Biochemist: The target is a helix-turn-helix domain-containing protein from Streptomyces, with this sequence: MARWAELPAGLDRRERQLVVQLRRLKDHSGLSLSALGARTGYSRSSWERYLSGRAPVPRAAVIGLAEACGVDPTRLLALHEVATEHRAGPPRSSRTSGGRGHQPAKARKARGAAMEPI

The starting minibinder is: PDFFAELKRFIRRTLEEGEGGGAAARERRRRLLESFLMIYDILEDIHHILQMLLRMTAGSEEAERVRRIYRDFMRYYRAPNQ

Structure prediction before any mutation:
Amino acid sequence: MARWAELPAGLDRRERQLVVQLRRLKDHSGLSLSALGARTGYSRSSWERYLSGRAPVPRAAVIGLAEACGVDPTRLLALHEVATEHRAGPPRSSRTSGGRGHQPAKARKARGAAMEPI
Amino acid sequence: PDFFAELKRFIRRTLEEGEGGGAAARERRRRLLESFLMIYDILEDIHHILQMLLRMTAGSEEAERVRRIYRDFMRYYRAPNQ
Repeated sequence: MARWAELPAGLDRRERQLVVQLRRLKDHSGLSLSALGARTGYSRSSWERYLSGRAPVPRAAVIGLAEACGVDPTRLLALHEVATEHRAGPPRSSRTSGGRGHQPAKARKARGAAMEPI
Repeated sequence: PDFFAELKRFIRRTLEEGEGGGAAARERRRRLLESFLMIYDILEDIHHILQMLLRMTAGSEEAERVRRIYRDFMRYYRAPNQ
């Protein structure tokens, strides 16, 4: 049941894998984007951006999706961590954004994901 | 003890232990996490291969043997299980 648009070609491999696994979990659960919005505190439009690879997925969103689907989030959190560590690679410290690698077409705002420490 | 429960315990511990470290500690932690994640990737590949074997042997003398192998594997594998 492949109803998903193709992920952006420039999406980092680790971020791609995270999104692929989130999509699989959502599809298995039978939850719509609207139902996910109602259960997680993130809007339907936010989930659309996260699951299309157009914005980095926040750690709390990963937890929220896992909880809404009734599964242990541990694998997904590991995927999130390696995706986030890649984005935090060797950029210039404490300056404006500057990432050049494999970015989504419109996502310049990786700041949100990096601002969620545990 | 359940293999997947122990694997998740090690992943959780790894996620917690490296949160405050420097660049070298974050790189070591990342490598550990990727190694643990590789186990899931291998299991998904094995599952895919067994599904191909089920299709390839359908209607043949080997079909029952392949079905038995598949059932034995599935007792431990639960995709999209965490």

Where do they meet?

Structural biologist: On a mostly helical site, where the target's Ala78, Leu79 and Val82 form a nonpolar patch bordered by arginines and acidic residues. The binder's first helix lies along target Asp72, Thr74 and Leu77, and its second crosses the patch. All structures and binding effects here come from computation, not experiment.

Biochemist: Does binding survive the binder changes p.Leu37Phe/p.Glu44Lys intact?

Structural biologist: No, it is predicted to weaken sharply. Leu37 sits on the target's nonpolar patch, and Glu44, also in the second helix, forms salt bridges with target Arg24 and Arg75. The variant has no reliable pose. A ring may crowd the patch, and lysine would face like charges.

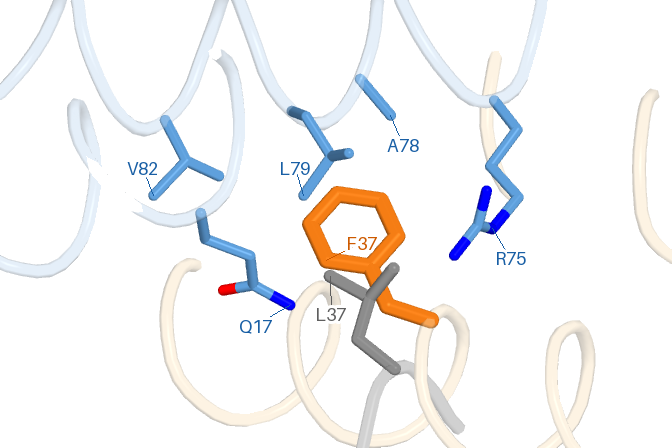
Position 37 with p.Leu37Phe near target Ala78, Leu79 and Val82, the old side chain gray, the new orange and target residues blue. Only one of the repeated predictions is pictured each time, with dashes for its possible hydrogen bonds; the text follows the consensus of the predictions, so the two can differ.

Biochemist: After p.Glu34Asn/p.Leu37Trp, how well is it predicted to bind?

Structural biologist: Probably far less well than the incumbent, still the starting design. Glu34, in the second helix, pairs with target Arg14 and leans on Val82. Asparagine lacks its charge, tryptophan is much bulkier than leucine, and no convincing complex emerges.

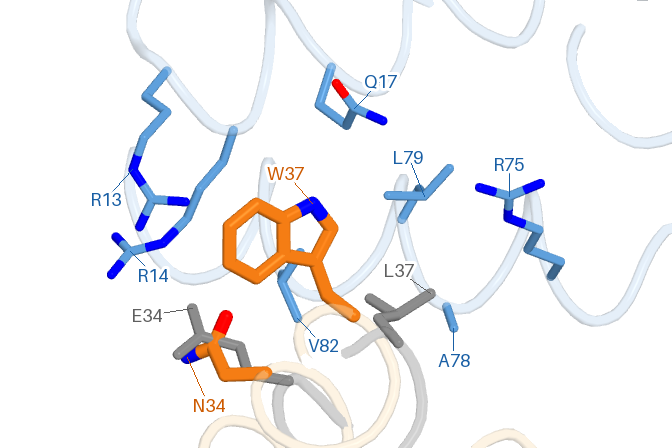
The p.Glu34Asn/p.Leu37Trp variant on the earlier pose, near target Arg14, Ala78 and Val82.

Biochemist: Is p.Glu19Ala/p.Tyr40His predicted to bind more weakly than the incumbent, or more strongly?

Structural biologist: Much more weakly, most likely. Loop residue 19 goes from no stable contact to grazing target Glu85. In the second helix, His40 rests against target Arg75 as tyrosine did, though perhaps less effectively with its smaller ring. Binder Phe36 gains target Ala78, while binder Arg12 stops packing against Thr74. These shifts hardly explain so large a loss.

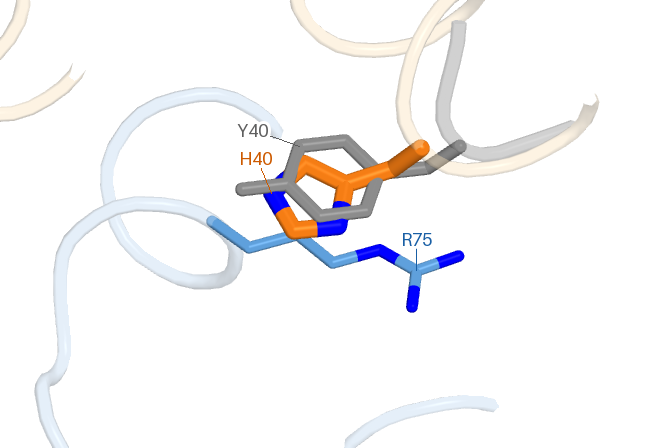
The p.Tyr40His change beside target Arg75.

Biochemist: Would p.Arg12Leu/p.Leu37Lys/p.Glu44Arg leave it binding any differently?

Structural biologist: Yes, far more weakly in the prediction, with no dependable pose. Arg12, in the first helix, pairs with target Asp72 and hydrogen-bonds to Thr74, which leucine's side chain cannot do. The other changes bring positive charge to the nonpolar patch and the target's arginines.

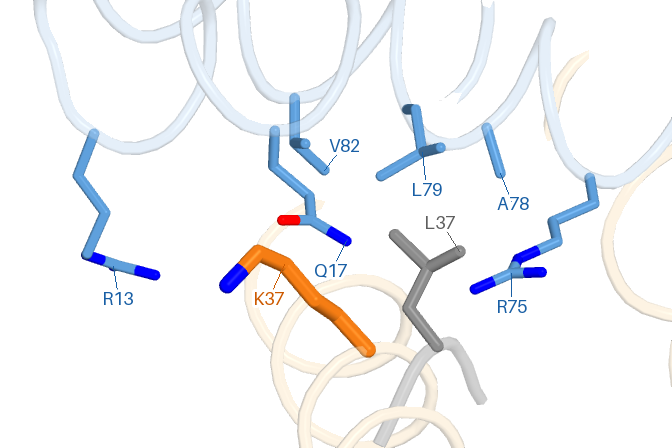
The p.Leu37Lys change on the earlier pose, near target Ala78, Leu79 and Val82.

Biochemist: What's the likely effect of p.Leu15Val/p.Leu37Ala/p.Glu44Val?

Structural biologist: Likely a large loss in binding, and the placement becomes uncertain. Leu15, in the first helix, touches target Leu77 and Glu81. Shortening both leucines presumably leaves gaps, and valine cannot replace Glu44's salt bridges.

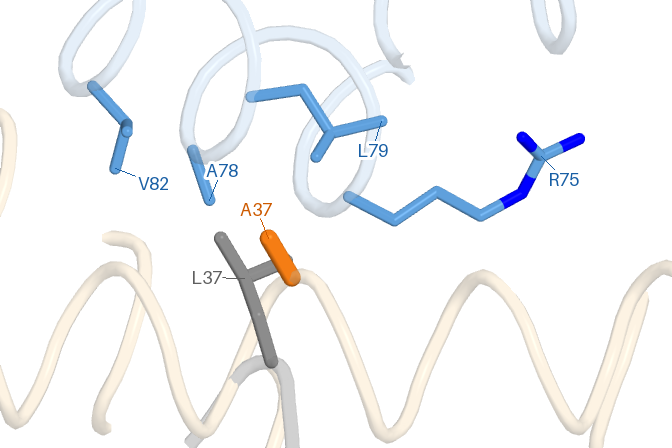
The p.Leu37Ala change by target Ala78, Leu79 and Val82.

Biochemist: Does binding hold up with p.Leu33Asn/p.Glu34Leu?

Structural biologist: No, it is expected to fall steeply, with no settled pose. Leu33, in the second helix, lies against target Glu81 and Val82. This step makes that nonpolar side chain polar and removes the charge facing target Arg14, plausibly mismatching both.

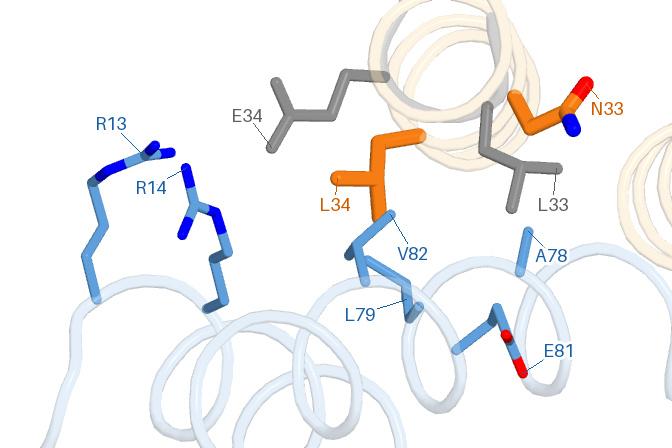
The p.Leu33Asn/p.Glu34Leu variant on the earlier pose, near target Arg14, Glu81 and Val82.

Biochemist: How well is it expected to bind after p.Arg12Glu/p.Leu15Glu?

Structural biologist: Probably much less well. Glu12 holds neither target Asp72 nor Thr74, and Glu15 trades Leu77 and Glu81 for a brush with Arg59. The binder shifts, perhaps repelled by the target's acidic residues. Its Phe36 and Asp41 pick up target Thr74 and Arg75 respectively, but its Ile11 leaves Thr74 and its Leu37 leaves Val82.

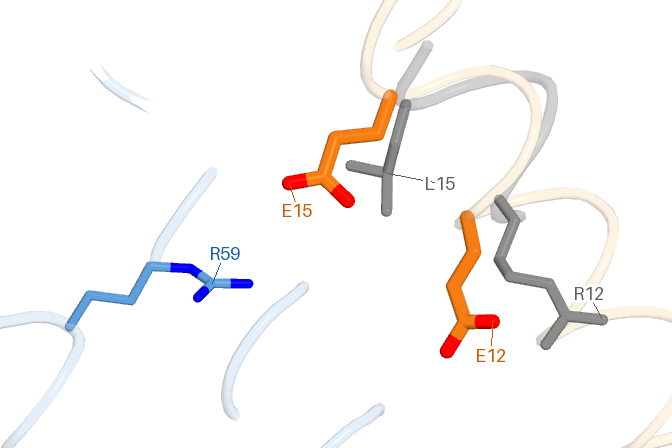
The p.Arg12Glu/p.Leu15Glu changes near target Arg59, with the old binder laid onto the new pose.

Biochemist: Is predicted binding weaker or stronger with p.Glu19Asp/p.Leu37Ala/p.Tyr40His?

Structural biologist: Far weaker, most likely, and the binder's position is unresolved. Glu19 had no lasting contact, so I suspect the smaller side chains facing the target's patch and Arg75.

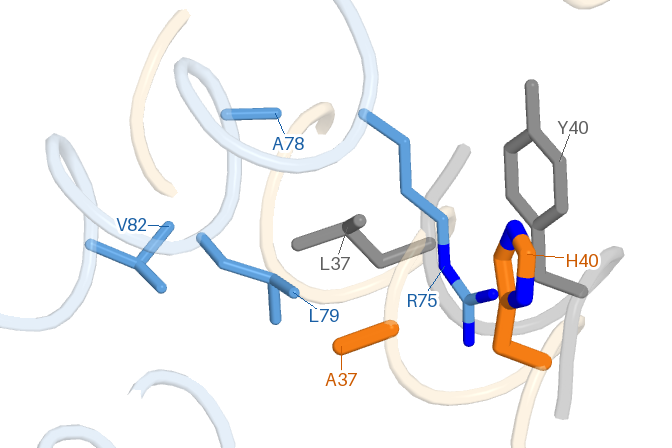
The p.Leu37Ala and p.Tyr40His changes on the earlier pose, near target Arg75, Ala78 and Leu79.

Biochemist: Would p.Lys8His/p.Asp41Asn/p.Glu44Tyr make any difference?

Structural biologist: Yes, much weaker predicted binding, without a credible pose. Lys8, in the first helix, lies on target Asp72 and Thr74, while Asp41, in the second, skims Gln17 and Arg75. Neutralizing Asp41 and Glu44 probably reduces attraction to the target's arginines, though His8 could contribute.

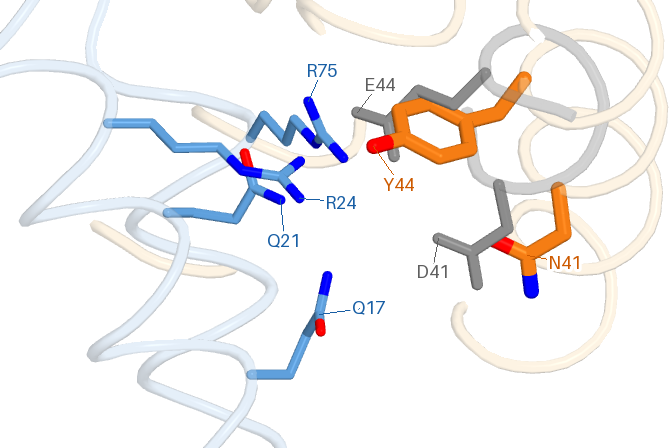
The p.Asp41Asn and p.Glu44Tyr changes on the earlier pose, near target Gln17, Arg24 and Arg75.

Biochemist: What should we expect from p.Glu19Leu/p.Leu37His/p.Gln82Asn?

Structural biologist: Likely a major loss in binding, with no clear docking. The binder's loop residues are peripheral: Glu19 has no firm partner, and Gln82 only grazes target Asp72 and Arg75. That points toward the polar histidine on the nonpolar patch.

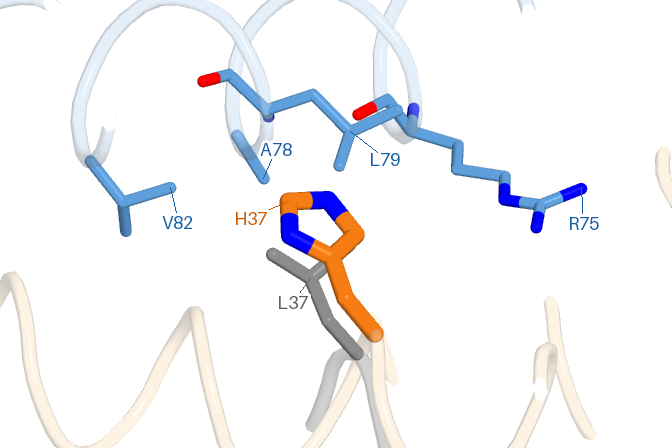
The p.Leu37His change on the earlier pose, near target Ala78, Leu79 and Val82.

Biochemist: Does binding come through p.Glu34Phe/p.Leu37Tyr/p.Asp41Val intact?

Structural biologist: No, it is predicted to drop heavily, leaving no trustworthy pose. Acidic groups vanish near target Arg14 and Arg75, and the new rings may be too bulky around Val82.

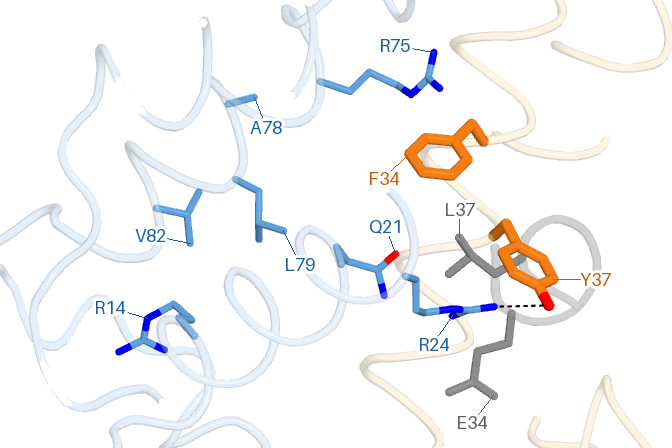
The p.Glu34Phe and p.Leu37Tyr changes near target Arg14, Leu79 and Val82.

Biochemist: After p.Lys8Arg/p.Ile11Leu/p.Arg30Asp, how is it predicted to bind?

Structural biologist: Probably less well. Arg8 keeps target Asp72 and Thr74, and Leu11, in the first helix, keeps Thr74. In the second helix, Arg30 lay against target Glu85, near the like-charged Arg14; aspartate only skims Val82 and Glu85. Binder Leu37 also loses Val82, which may outweigh any relief from repulsion.

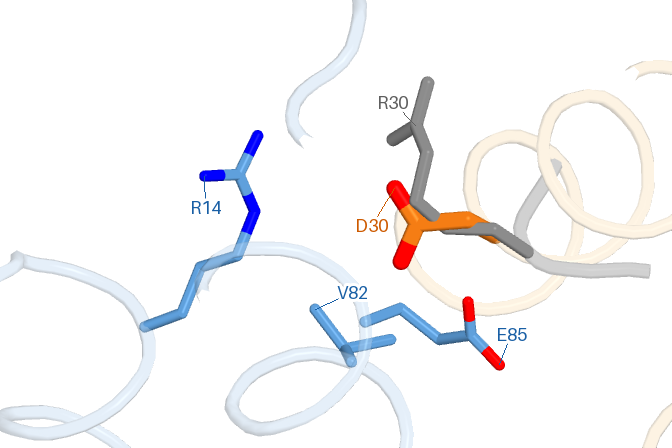
The p.Arg30Asp change near target Arg14, Val82 and Glu85.

Biochemist: Would p.Lys8Arg/p.Tyr40Phe make the modelled binding weaker or stronger?

Structural biologist: Weaker, most likely. Arg8 adds a salt bridge to target Asp72, and Phe40 still meets Arg75, so the contacts don't explain it. Either arginine or the missing hydroxyl could be responsible.

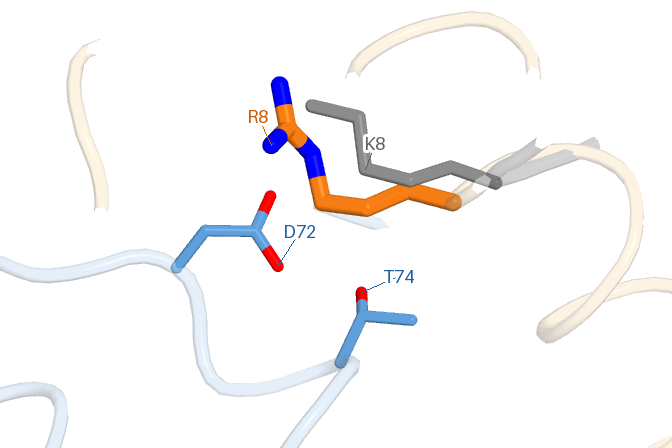
The p.Lys8Arg change by target Asp72 and Thr74, with the old binder laid onto the new pose.

Biochemist: Would it bind any differently with p.Arg30Ile/p.Glu34Gln/p.Leu37Trp?

Structural biologist: Yes, far more weakly by prediction, with no well-defined pose. Isoleucine removes a like charge near target Arg14, but glutamine gives up the salt bridge there, and tryptophan may overfill the patch.

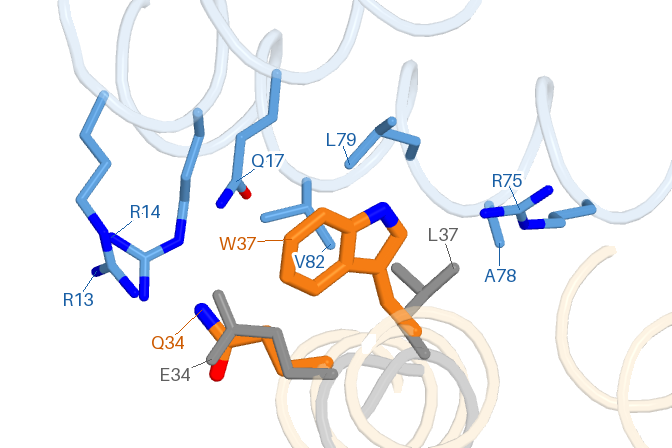
The p.Glu34Gln and p.Leu37Trp changes near target Arg14, Ala78 and Val82.

Biochemist: What's the likely effect of p.Met56Ile/p.Glu62Ala/p.Arg78Leu?

Structural biologist: Likely a gain in binding, making this the new incumbent. Binder position 56 is in the second helix, 62 and 78 in the third, and none steadily touches the target before or after. Yet binder Asp41 now pairs with target Arg13 and Arg14, and Leu37 reaches Arg14. Binder Arg30 no longer sits near Arg14, while Arg12 stops packing against Thr74. The effect seems indirect, perhaps through helix packing, and no single change can be credited.

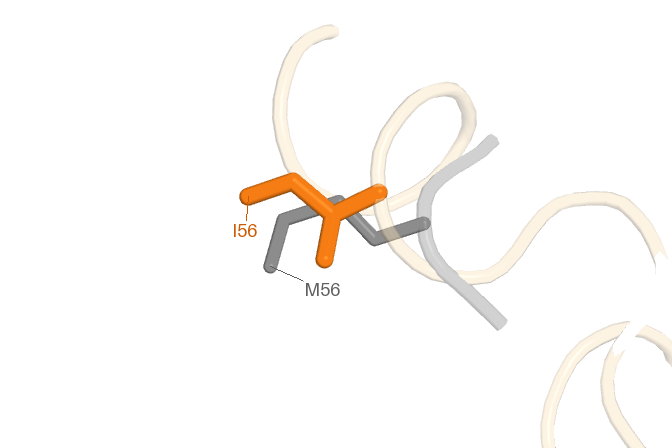
The p.Met56Ile change, with no target residue close enough to draw.

Biochemist: Does that incumbent's binding survive p.Leu37Glu/p.Asn81Tyr?

Structural biologist: No, it is predicted to weaken greatly, with no reliable pose. Binder Asn81, in a loop, had no stable contact. The likelier cause is a charge replacing leucine on the nonpolar patch, even with target Arg14 nearby.

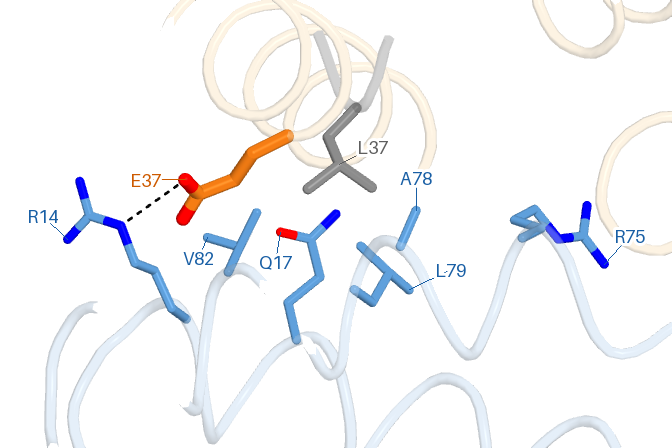
The p.Leu37Glu change near target Arg14, Ala78, Leu79 and Val82.

Biochemist: And how well is it expected to bind after p.Ile11Val/p.Glu19Ala?

Structural biologist: Probably better than the incumbent, so both changes are kept. Val11 still meets target Thr74, and residue 19 remains without a steady partner. Binder Leu15 gains target Ala78, while Arg30 leaves Glu85. The smaller valine may let the first helix settle closer, though neither change is isolated. Ala19's presence here also suggests that His40 drove their earlier joint loss.

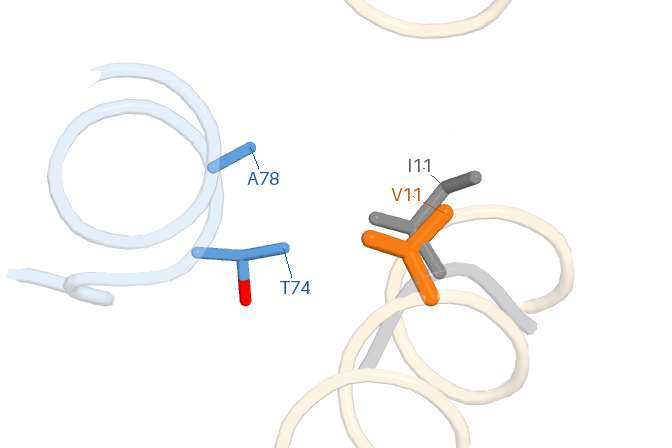
The p.Ile11Val change beside target Thr74 and Ala78.

Biochemist: Which design is best overall?

Structural biologist: That one, carrying p.Ile11Val/p.Glu19Ala/p.Met56Ile/p.Glu62Ala/p.Arg78Leu. It is predicted to bind better than the start, with a confidently modelled interface: PDFFAELKRFVRRTLEEGAGGGAAARERRRRLLESFLMIYDILEDIHHILQMLLRITAGSEAAERVRRIYRDFMRYYLAPNQ

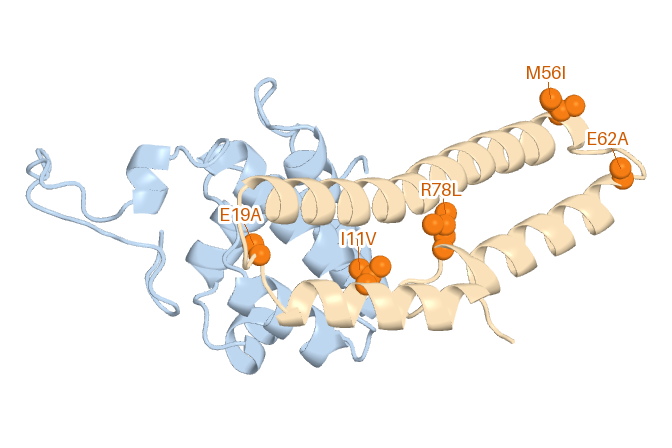
The final complex, target pale blue and binder pale orange, with side chains differing from the start as orange spheres.

Biochemist: What does this target want from a binder?

Structural biologist: The predictions favor a nonpolar center, with binder Leu15, Leu33, Phe36 and Leu37 covering the target from Thr74 to Val82. Around it they favor complementary charges: binder Glu34, Asp41 and Glu44 facing target Arg13, Arg14, Arg24 and Arg75, binder Arg12 facing Asp72, and binder Arg29 facing Glu81. The best design also keeps Tyr40 against target Arg75, with Lys8 and a compact Val11 against Thr74.

Since changes always came in groups, individual preferences are inferences. The predictions argue against making binder position 37 aromatic, charged or tiny, against neutralizing or reversing the salt-bridging residues, and against acids at 12 and 15. They favor preserving those contacts while adjusting the edge of the interface and the helices behind it.